# Fitting a minibinder to the FMN reductase NtaB

How can a small protein hold on to a surface that mixes charged side chains, nonpolar patches and a β-strand? Covering nonpolar atoms is usually favorable, but polar groups stripped of water need new partners. That is the problem posed by this site on NtaB, an FMN reductase (NADH) from Mycobacteriales.

The target sequence, which may be one domain of the protein: MRRRPVRLGMAEHDTAQGAAAFESLVSLLDYPMFIVTTRAGDQQAGCLVGFSSQTSINPPRFLVGLSRRNRTFAVAAEATHLAVHVLPREELPVARLFGGETGDDTDKFAQCTWHAGPEGLPILDAAESWFVGRITHRFDVGDHVGHLLEPVAGSAPDELRELISFSDVRDVDPGHDA

The starting 74-residue minibinder: EVVYIFPPLSEAERAELERLVEELAAAIEAVGRPDPDAEDYLRWMRRLVERGTGNFEAEARVLRELIEELRARR

Backbone model:
């Protein structure tokens, strides 16, 4: 790969333009959105998440970023597991509920149907597919904390319908506050 | 046991976070009603400070904001 010609003391980068280009690019991207729920003691919380991905095949690992400012992070900091939900597009109202700006997570769970799943975690009935992961690592990744998950339970159909993506909820979460 | 991957705190950074953690604890007490979210964050911060690791700028920002919010509720 050819870099800009660099001699001692001659290499320069325009970091401000690079950051602006990156911000423009990410505003145009589209990617799956998930609902993450968790429970610690008598507290439960959940939020709409876009900063996530599988990070290993063998062993299987999934990474979830939670904003330090999100109530879900505060509960997750006391938790041992997270539940990751995939909703079909027909359930967009539930995704909007969990992506909303309310600071009261008990209101979210009063406005949808759910049941207690593995490790006592709330599992949303609207989810077409979900898995529960054990938190093995917490990572500093900036204004978010990364949570590396070892999948330990889940439910999935043979096929998925159209998933909820960032473009479906862009108006709810314009700055990625998950 | 959960593995934590955070940068080390300098002595000055650790001391400042310890001060902010105690200030948050005092602000929670002064509100006079339960705030489980602030209490959870306090426990999170105590764990990081005990390990001597953390993102100083990110944690200090959230601590200062929480303290201000709690004091405004008093």
């Amino acid at each position: 790969m050819r870099r800009r010609p660099v001699r001692l003391g001659m290499a320069e980068h325009d970091t401000a333009q690079g950051a602006a280009a990156f911000e423009s690019l990410v505003s145009l991207l589209d990617y799956p959105m998930f609902i993450v729920t968790t429970r610690a003691g008598d507290q439960q919380a959940g939020c709409l998440v876009g900063f996530s991905s599988q990070t290993s095949i063998n062993p299987p690992r999934f990474l979830v970023g939670l904003s330090r400012r999100n109530r879900t992070f505060a509960v997750a900091a006391e938790a041992t597991h997270l539940a990751v939900h995939v909703l079909p597009r027909e359930e967009l109202p539930v995704a909007r509920l969990f992506g909303g700006e309310t600071g009261d997570d008990t209101d979210k769970f009063a406005q949808c149907t759910w049941h207690a799943g593995p490790e006592g975690l709330p599992i949303l009935d609207a989810a077409e597919s979900w898995f529960v992961g054990r938190i093995t690592h917490r990572f500093d990744v900036g204004d978010h904390v990364g949570h590396l998950l070892e999948p330990v339970a889940g439910s999935a159909p043979d096929e998925l319908r159209e998933l909820i993506s960032f473009s479906d909820v862009r108006d709810v979460d314009p700055g990625h506050d998950a | 046991e959960v593995v934590y991957i955070f940068p080390p705190l300098s002595e000055a950074e650790r001391a400042e976070l310890e001060r902010l953690v105690e200030e948050l604890a005092a602000a929670i007490e002064a509100v006079g009603r339960p705030d489980p979210d602030a209490e959870d964050y306090l426990r999170w911060m105590r764990r990081l400070v005990e390990r001597g690791t953390g993102n100083f700028e990110a944690e200090a920002r959230v601590l200062r904001e929480l303290i201000e919010e709690l004091r405004a509720r008093r």

Nothing here has been made or assayed, so every structure and binding effect is a prediction.

The binder's first strand lies along target residues 136–140. Its second helix faces the target helix around Ala74 and Glu78, and its third faces the target loop bearing Arg68 and Arg69. Each step changes the template, the best design so far, and is compared with it.

## V3R

Problem: What does V3R do in the binder's first strand?

Solution: It ranks lower and is dropped. Like valine, arginine makes backbone hydrogen bonds with target Thr136 and Arg138 and rests against His137. Binder Val62 and Glu69 even gain contact with target Arg69, so the contacts do not explain the decline.

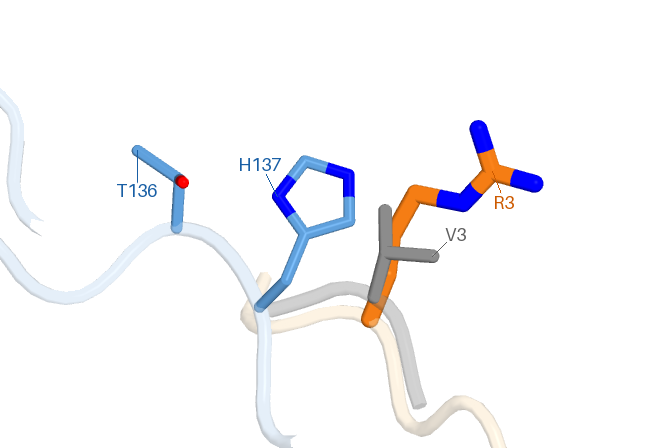
V3R beside target Thr136 and His137, with the old side chain gray, the new one orange and target residues blue. In every panel, a dashed line is a polar contact in that particular model; the text goes by what most predictions agree on, which may be fewer bonds.

## Y4E

Problem: How does Y4E, an acid replacing a ring in that strand, fare?

Solution: Predicted binding is essentially unchanged, and the template stays. Binder Tyr4 lies against target Arg138 and hydrogen-bonds to it, whereas glutamate forms a salt bridge. Charge pairing may offset the lost ring and a few contacts lost nearby.

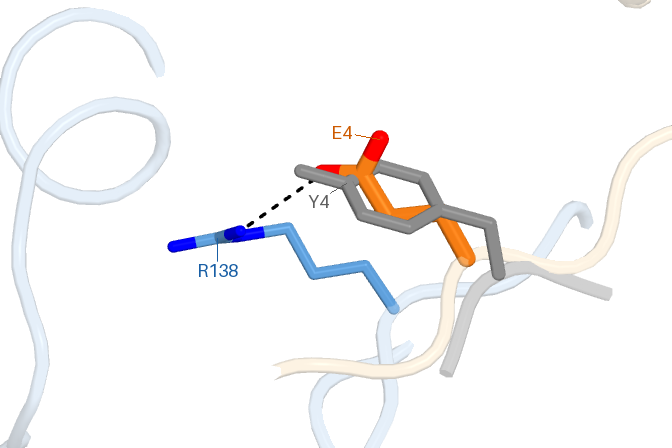
Y4E with target Arg138.

## E1D/E59Q

Problem: What follows from E1D/E59Q, at the binder's N-terminus and in its third helix?

Solution: The pair ranks far lower and is discarded. No reliable binding arrangement emerges. In the template, Glu1 only grazes target Thr136, while Glu59 forms a salt bridge with target Arg68. Losing that charge is a plausible cause, but the changes are not separated.

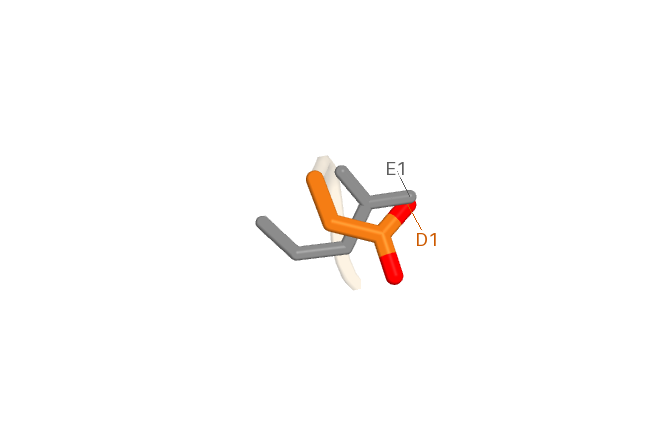
E1D laid onto the template's pose, with no target residue close enough to draw.

## P7R

Problem: What is the effect of P7R, in the loop after the binder's strand?

Solution: Predicted binding is sharply reduced, so proline stays. Binder Pro7 sits against target Asp140. Arginine could in principle pair with that acid, yet the variant cannot be placed with confidence. Proline's rigidity may help shape the loop.

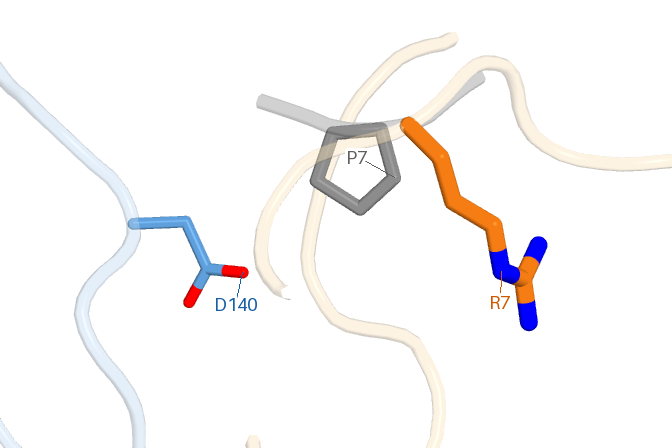
P7R laid onto the template's pose, with target Asp140.

## Y4Q

Problem: How does Y4Q, a neutral amide in the binder's strand, compare?

Solution: It is far inferior by the score and is rejected. Its position on the target becomes uncertain. Tyrosine offers target Arg138 an aromatic face and glutamate offers an opposite charge. Glutamine has neither, which may be the difference.

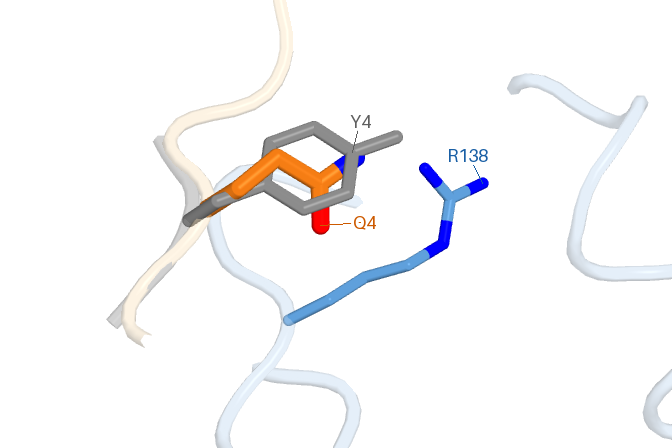
Y4Q with target Arg138.

## E1R/F6M

Problem: What comes of E1R/F6M, on either side of the binder's strand?

Solution: This variant ranks much lower and is set aside. It has no dependable fit. The template's Glu1 is peripheral, but its Phe6 nestles among target Arg138, Phe139, Asp140 and Val145. Flexible methionine may fill that space poorly, although the charge reversal could also contribute.

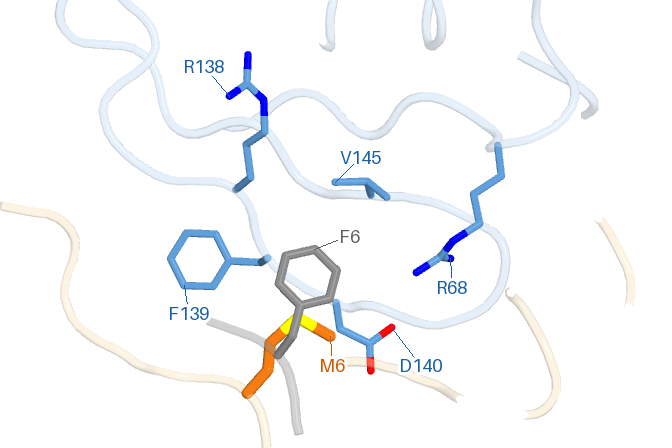
F6M laid onto the template's pose, with target Arg68, Arg138, Phe139, Asp140 and Val145.

## R47M

Problem: What happens with R47M in the binder's second helix?

Solution: The ranking is about level, and arginine is retained. Arg47 hydrogen-bonds to the backbone of target Ala77 and pairs with Glu78, whereas methionine makes no lasting contact. New salt bridges, from binder Asp40 to target Arg71 and binder Glu69 to target Arg69, may compensate.

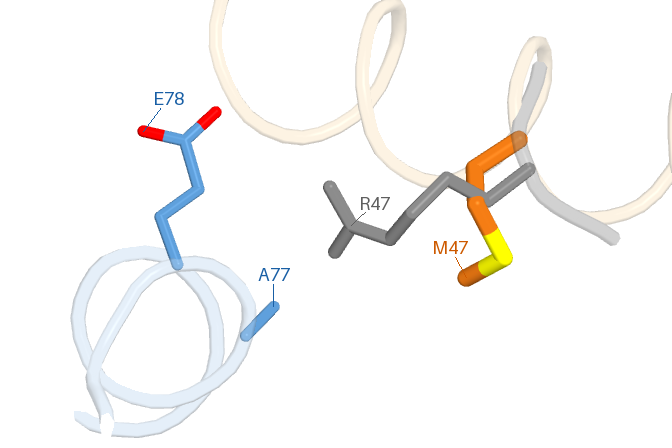
R47M with target Ala77 and Glu78.

## D40L

Problem: How does D40L, a nonpolar replacement in the same helix, perform?

Solution: Predicted binding is improved, and this becomes the template. Binder Asp40 hydrogen-bonds to target Gln43 and touches Ala74, but lies close to the like-charged Glu78. Leucine keeps the Ala74 contact and removes that likely repulsion. This appears to outweigh losing the hydrogen bond and some packing by binder Arg43 and Trp44.

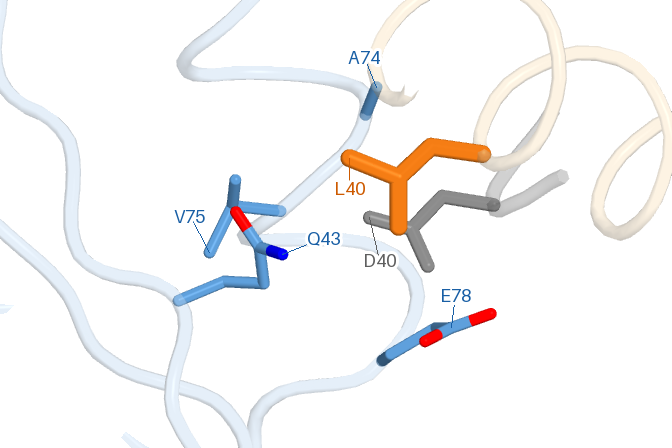
D40L with target Gln43, Ala74, Val75 and Glu78.

## E59S

Problem: Where does E59S, in the binder's third helix, leave the design?

Solution: It ranks lower, so glutamate remains. Glu59 both lies along target Arg68 and pairs with its charge. Short, neutral serine hardly reaches it, suggesting that this interaction matters.

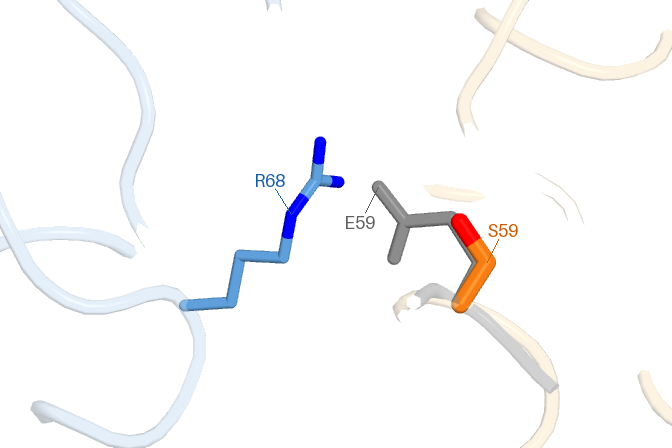
E59S with target Arg68.

## I5L/F6D

Problem: What does I5L/F6D do where the binder's strand ends?

Solution: Predicted binding is greatly reduced, and neither change is kept. No trustworthy complex results. The template's Ile5 makes backbone hydrogen bonds with target Arg138 and Asp140 and touches Phe139. Leucine favors strands less, while aspartate replaces binder Phe6 with a negative charge near target Asp140. Either could be responsible.

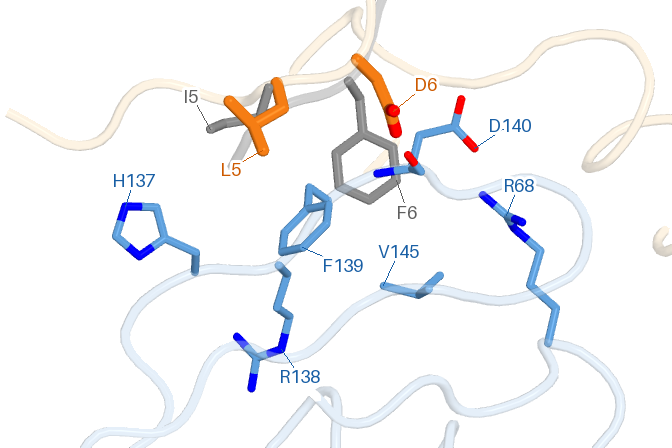
I5L/F6D laid onto the template's pose, with target Arg68, His137, Arg138, Phe139, Asp140 and Val145.

## L48Q

Problem: How does L48Q, a polar replacement in the binder's second helix, fare?

Solution: It is superior by the score and joins D40L in the template. Neither leucine nor glutamine contacts the target consistently. Binder Tyr41 and Val62 gain packing against target Arg68, so the benefit may be indirect, perhaps through a shift in the helices.

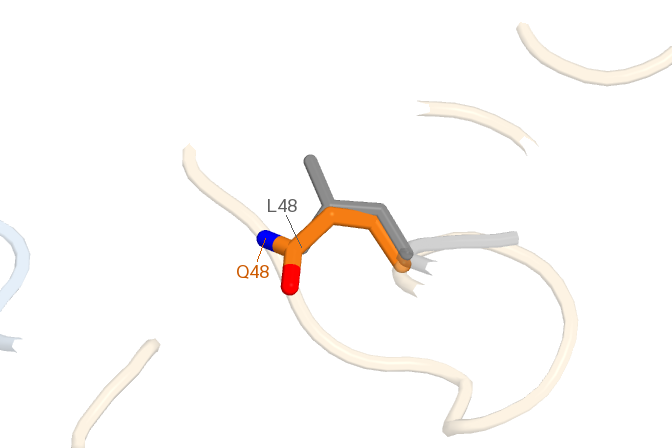
L48Q, with no target residue close enough to draw.

## N55G

Problem: What follows from N55G, in the loop before the binder's third helix?

Solution: Predicted binding is reduced, and asparagine stays. Asn55 rests on target Asp140 and hydrogen-bonds to it. Glycine only brushes target Asp140 and Arg68. The missing bond, and possibly a looser loop, would account for the drop.

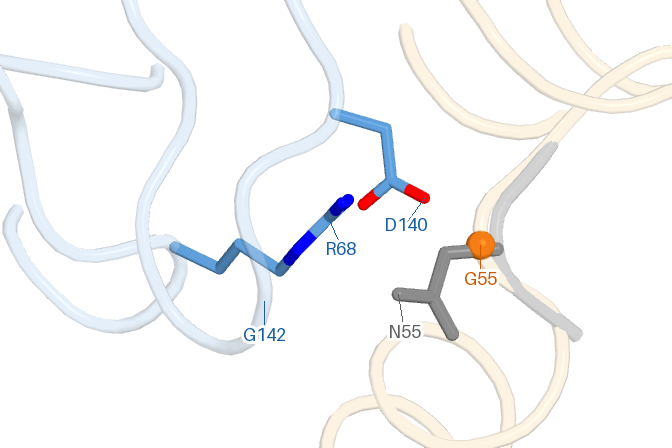
N55G with target Arg68, Asp140 and Gly142.

## V3R/D37Y

Problem: What results from V3R/D37Y, in the binder's strand and second helix?

Solution: The pair ranks higher, and both changes enter the template. Binder Arg3 keeps valine's contacts. Binder Asp37 gives up its salt bridge with target Arg71, but tyrosine spreads across target Arg69, Asn70, Arg71 and Ala74 and hydrogen-bonds to the Arg68 backbone. Binder Ile5 also gains contact with target His137, and binder Leu40 with target Val75.

Since V3R alone ranks lower on the starting design, tyrosine is the likelier source of the gain, though D37Y is not tried by itself.

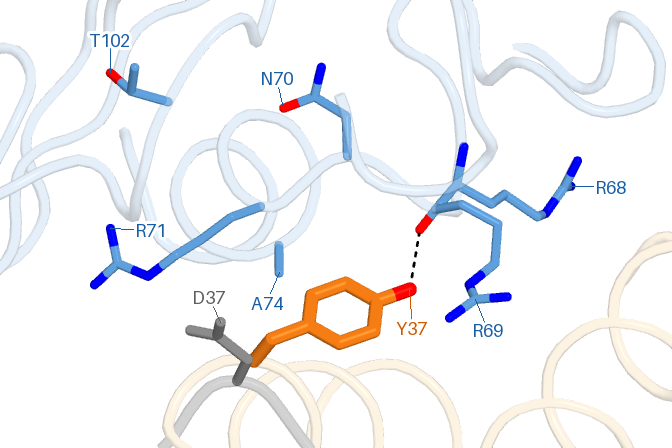
D37Y with target Arg68, Arg69, Asn70, Arg71, Ala74 and Thr102.

## E59Y/E65K

Problem: How does E59Y/E65K, replacing two acids in the binder's third helix, compare?

Solution: It is markedly inferior by the score and is not adopted. The template's Glu59 and Glu65 pair with target Arg68 and Arg69, respectively. The variant docks differently, with its Tyr59 against target Gln111 and its Lys65 making no stable contact. Losing both acids probably undermines the original placement, but their shares are unknown.

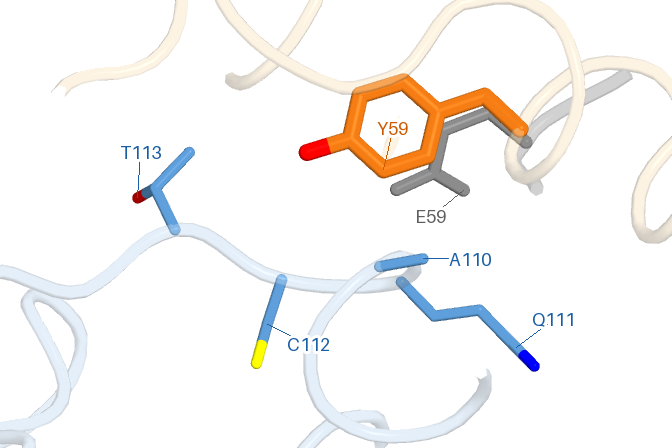
E59Y with target Ala110, Gln111, Cys112 and Thr113, the old binder laid onto the new pose.

## Y37N/L40I

Problem: What is the effect of Y37N/L40I in the binder's second helix?

Solution: It ranks far lower, and the template stands. Asparagine touches and hydrogen-bonds to target Arg71 alone, giving up tyrosine's broad coverage and its bond to the Arg68 backbone. Isoleucine keeps leucine's contacts with target Ala74 and Glu78 but misses Val75, and binder Tyr41 loses target Arg68. Thinner packing is a likely cause, though neither change is isolated.

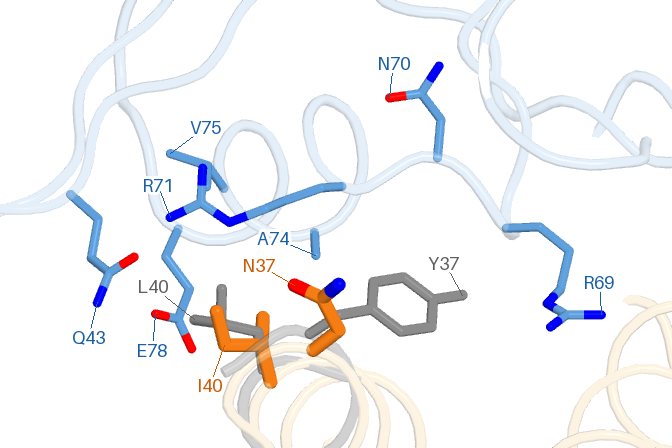
Y37N/L40I with target Gln43, Arg69, Asn70, Arg71, Ala74, Val75 and Glu78.

## The resulting design

The best design carries V3R/D37Y/D40L/L48Q. It ranks far higher than the start, and its interface is predicted with confidence.

Its sequence: EVRYIFPPLSEAERAELERLVEELAAAIEAVGRPDPYAELYLRWMRRQVERGTGNFEAEARVLRELIEELRARR

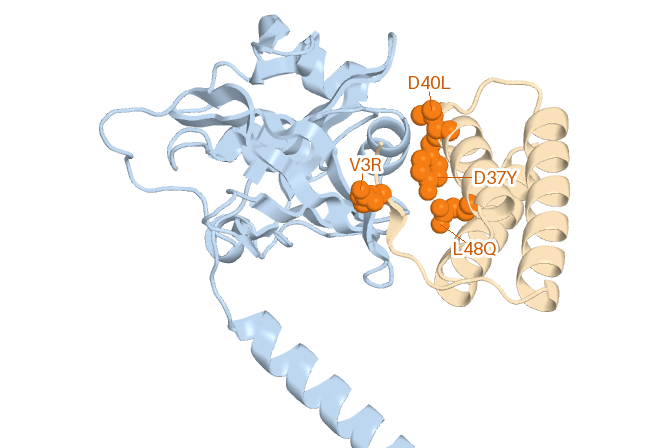
The final complex, with the target pale blue, the binder pale orange and side chains that differ from the start as orange spheres.

## What does this target want from a binder?

Along target Thr136 to Asp140, the predictions favor a paired strand, bonded through the backbone of binder positions 3 and 5. They favor tyrosine or glutamate at binder position 4, facing target Arg138, and keeping binder Phe6, Pro7 and Asn55 around target Asp140.

Against the target helix, they favor leucine at binder position 40 and, on less direct evidence, tyrosine at 37. Binder Tyr41 and Trp44 cover target Phe73, though neither is varied. Binder Arg47 appears replaceable, and glutamine is preferred to leucine at 48, outside the contact surface.

Facing target Arg68 and Arg69, they favor acids, most clearly binder Glu59, with Glu65 and Glu69 also forming salt bridges.

The predictions argue against an acid at binder position 40 beside target Glu78, glutamine at 4, arginine at 7, glycine at 55 and serine at 59. Replacing binder Phe6 also looks risky, although it is changed only in pairs.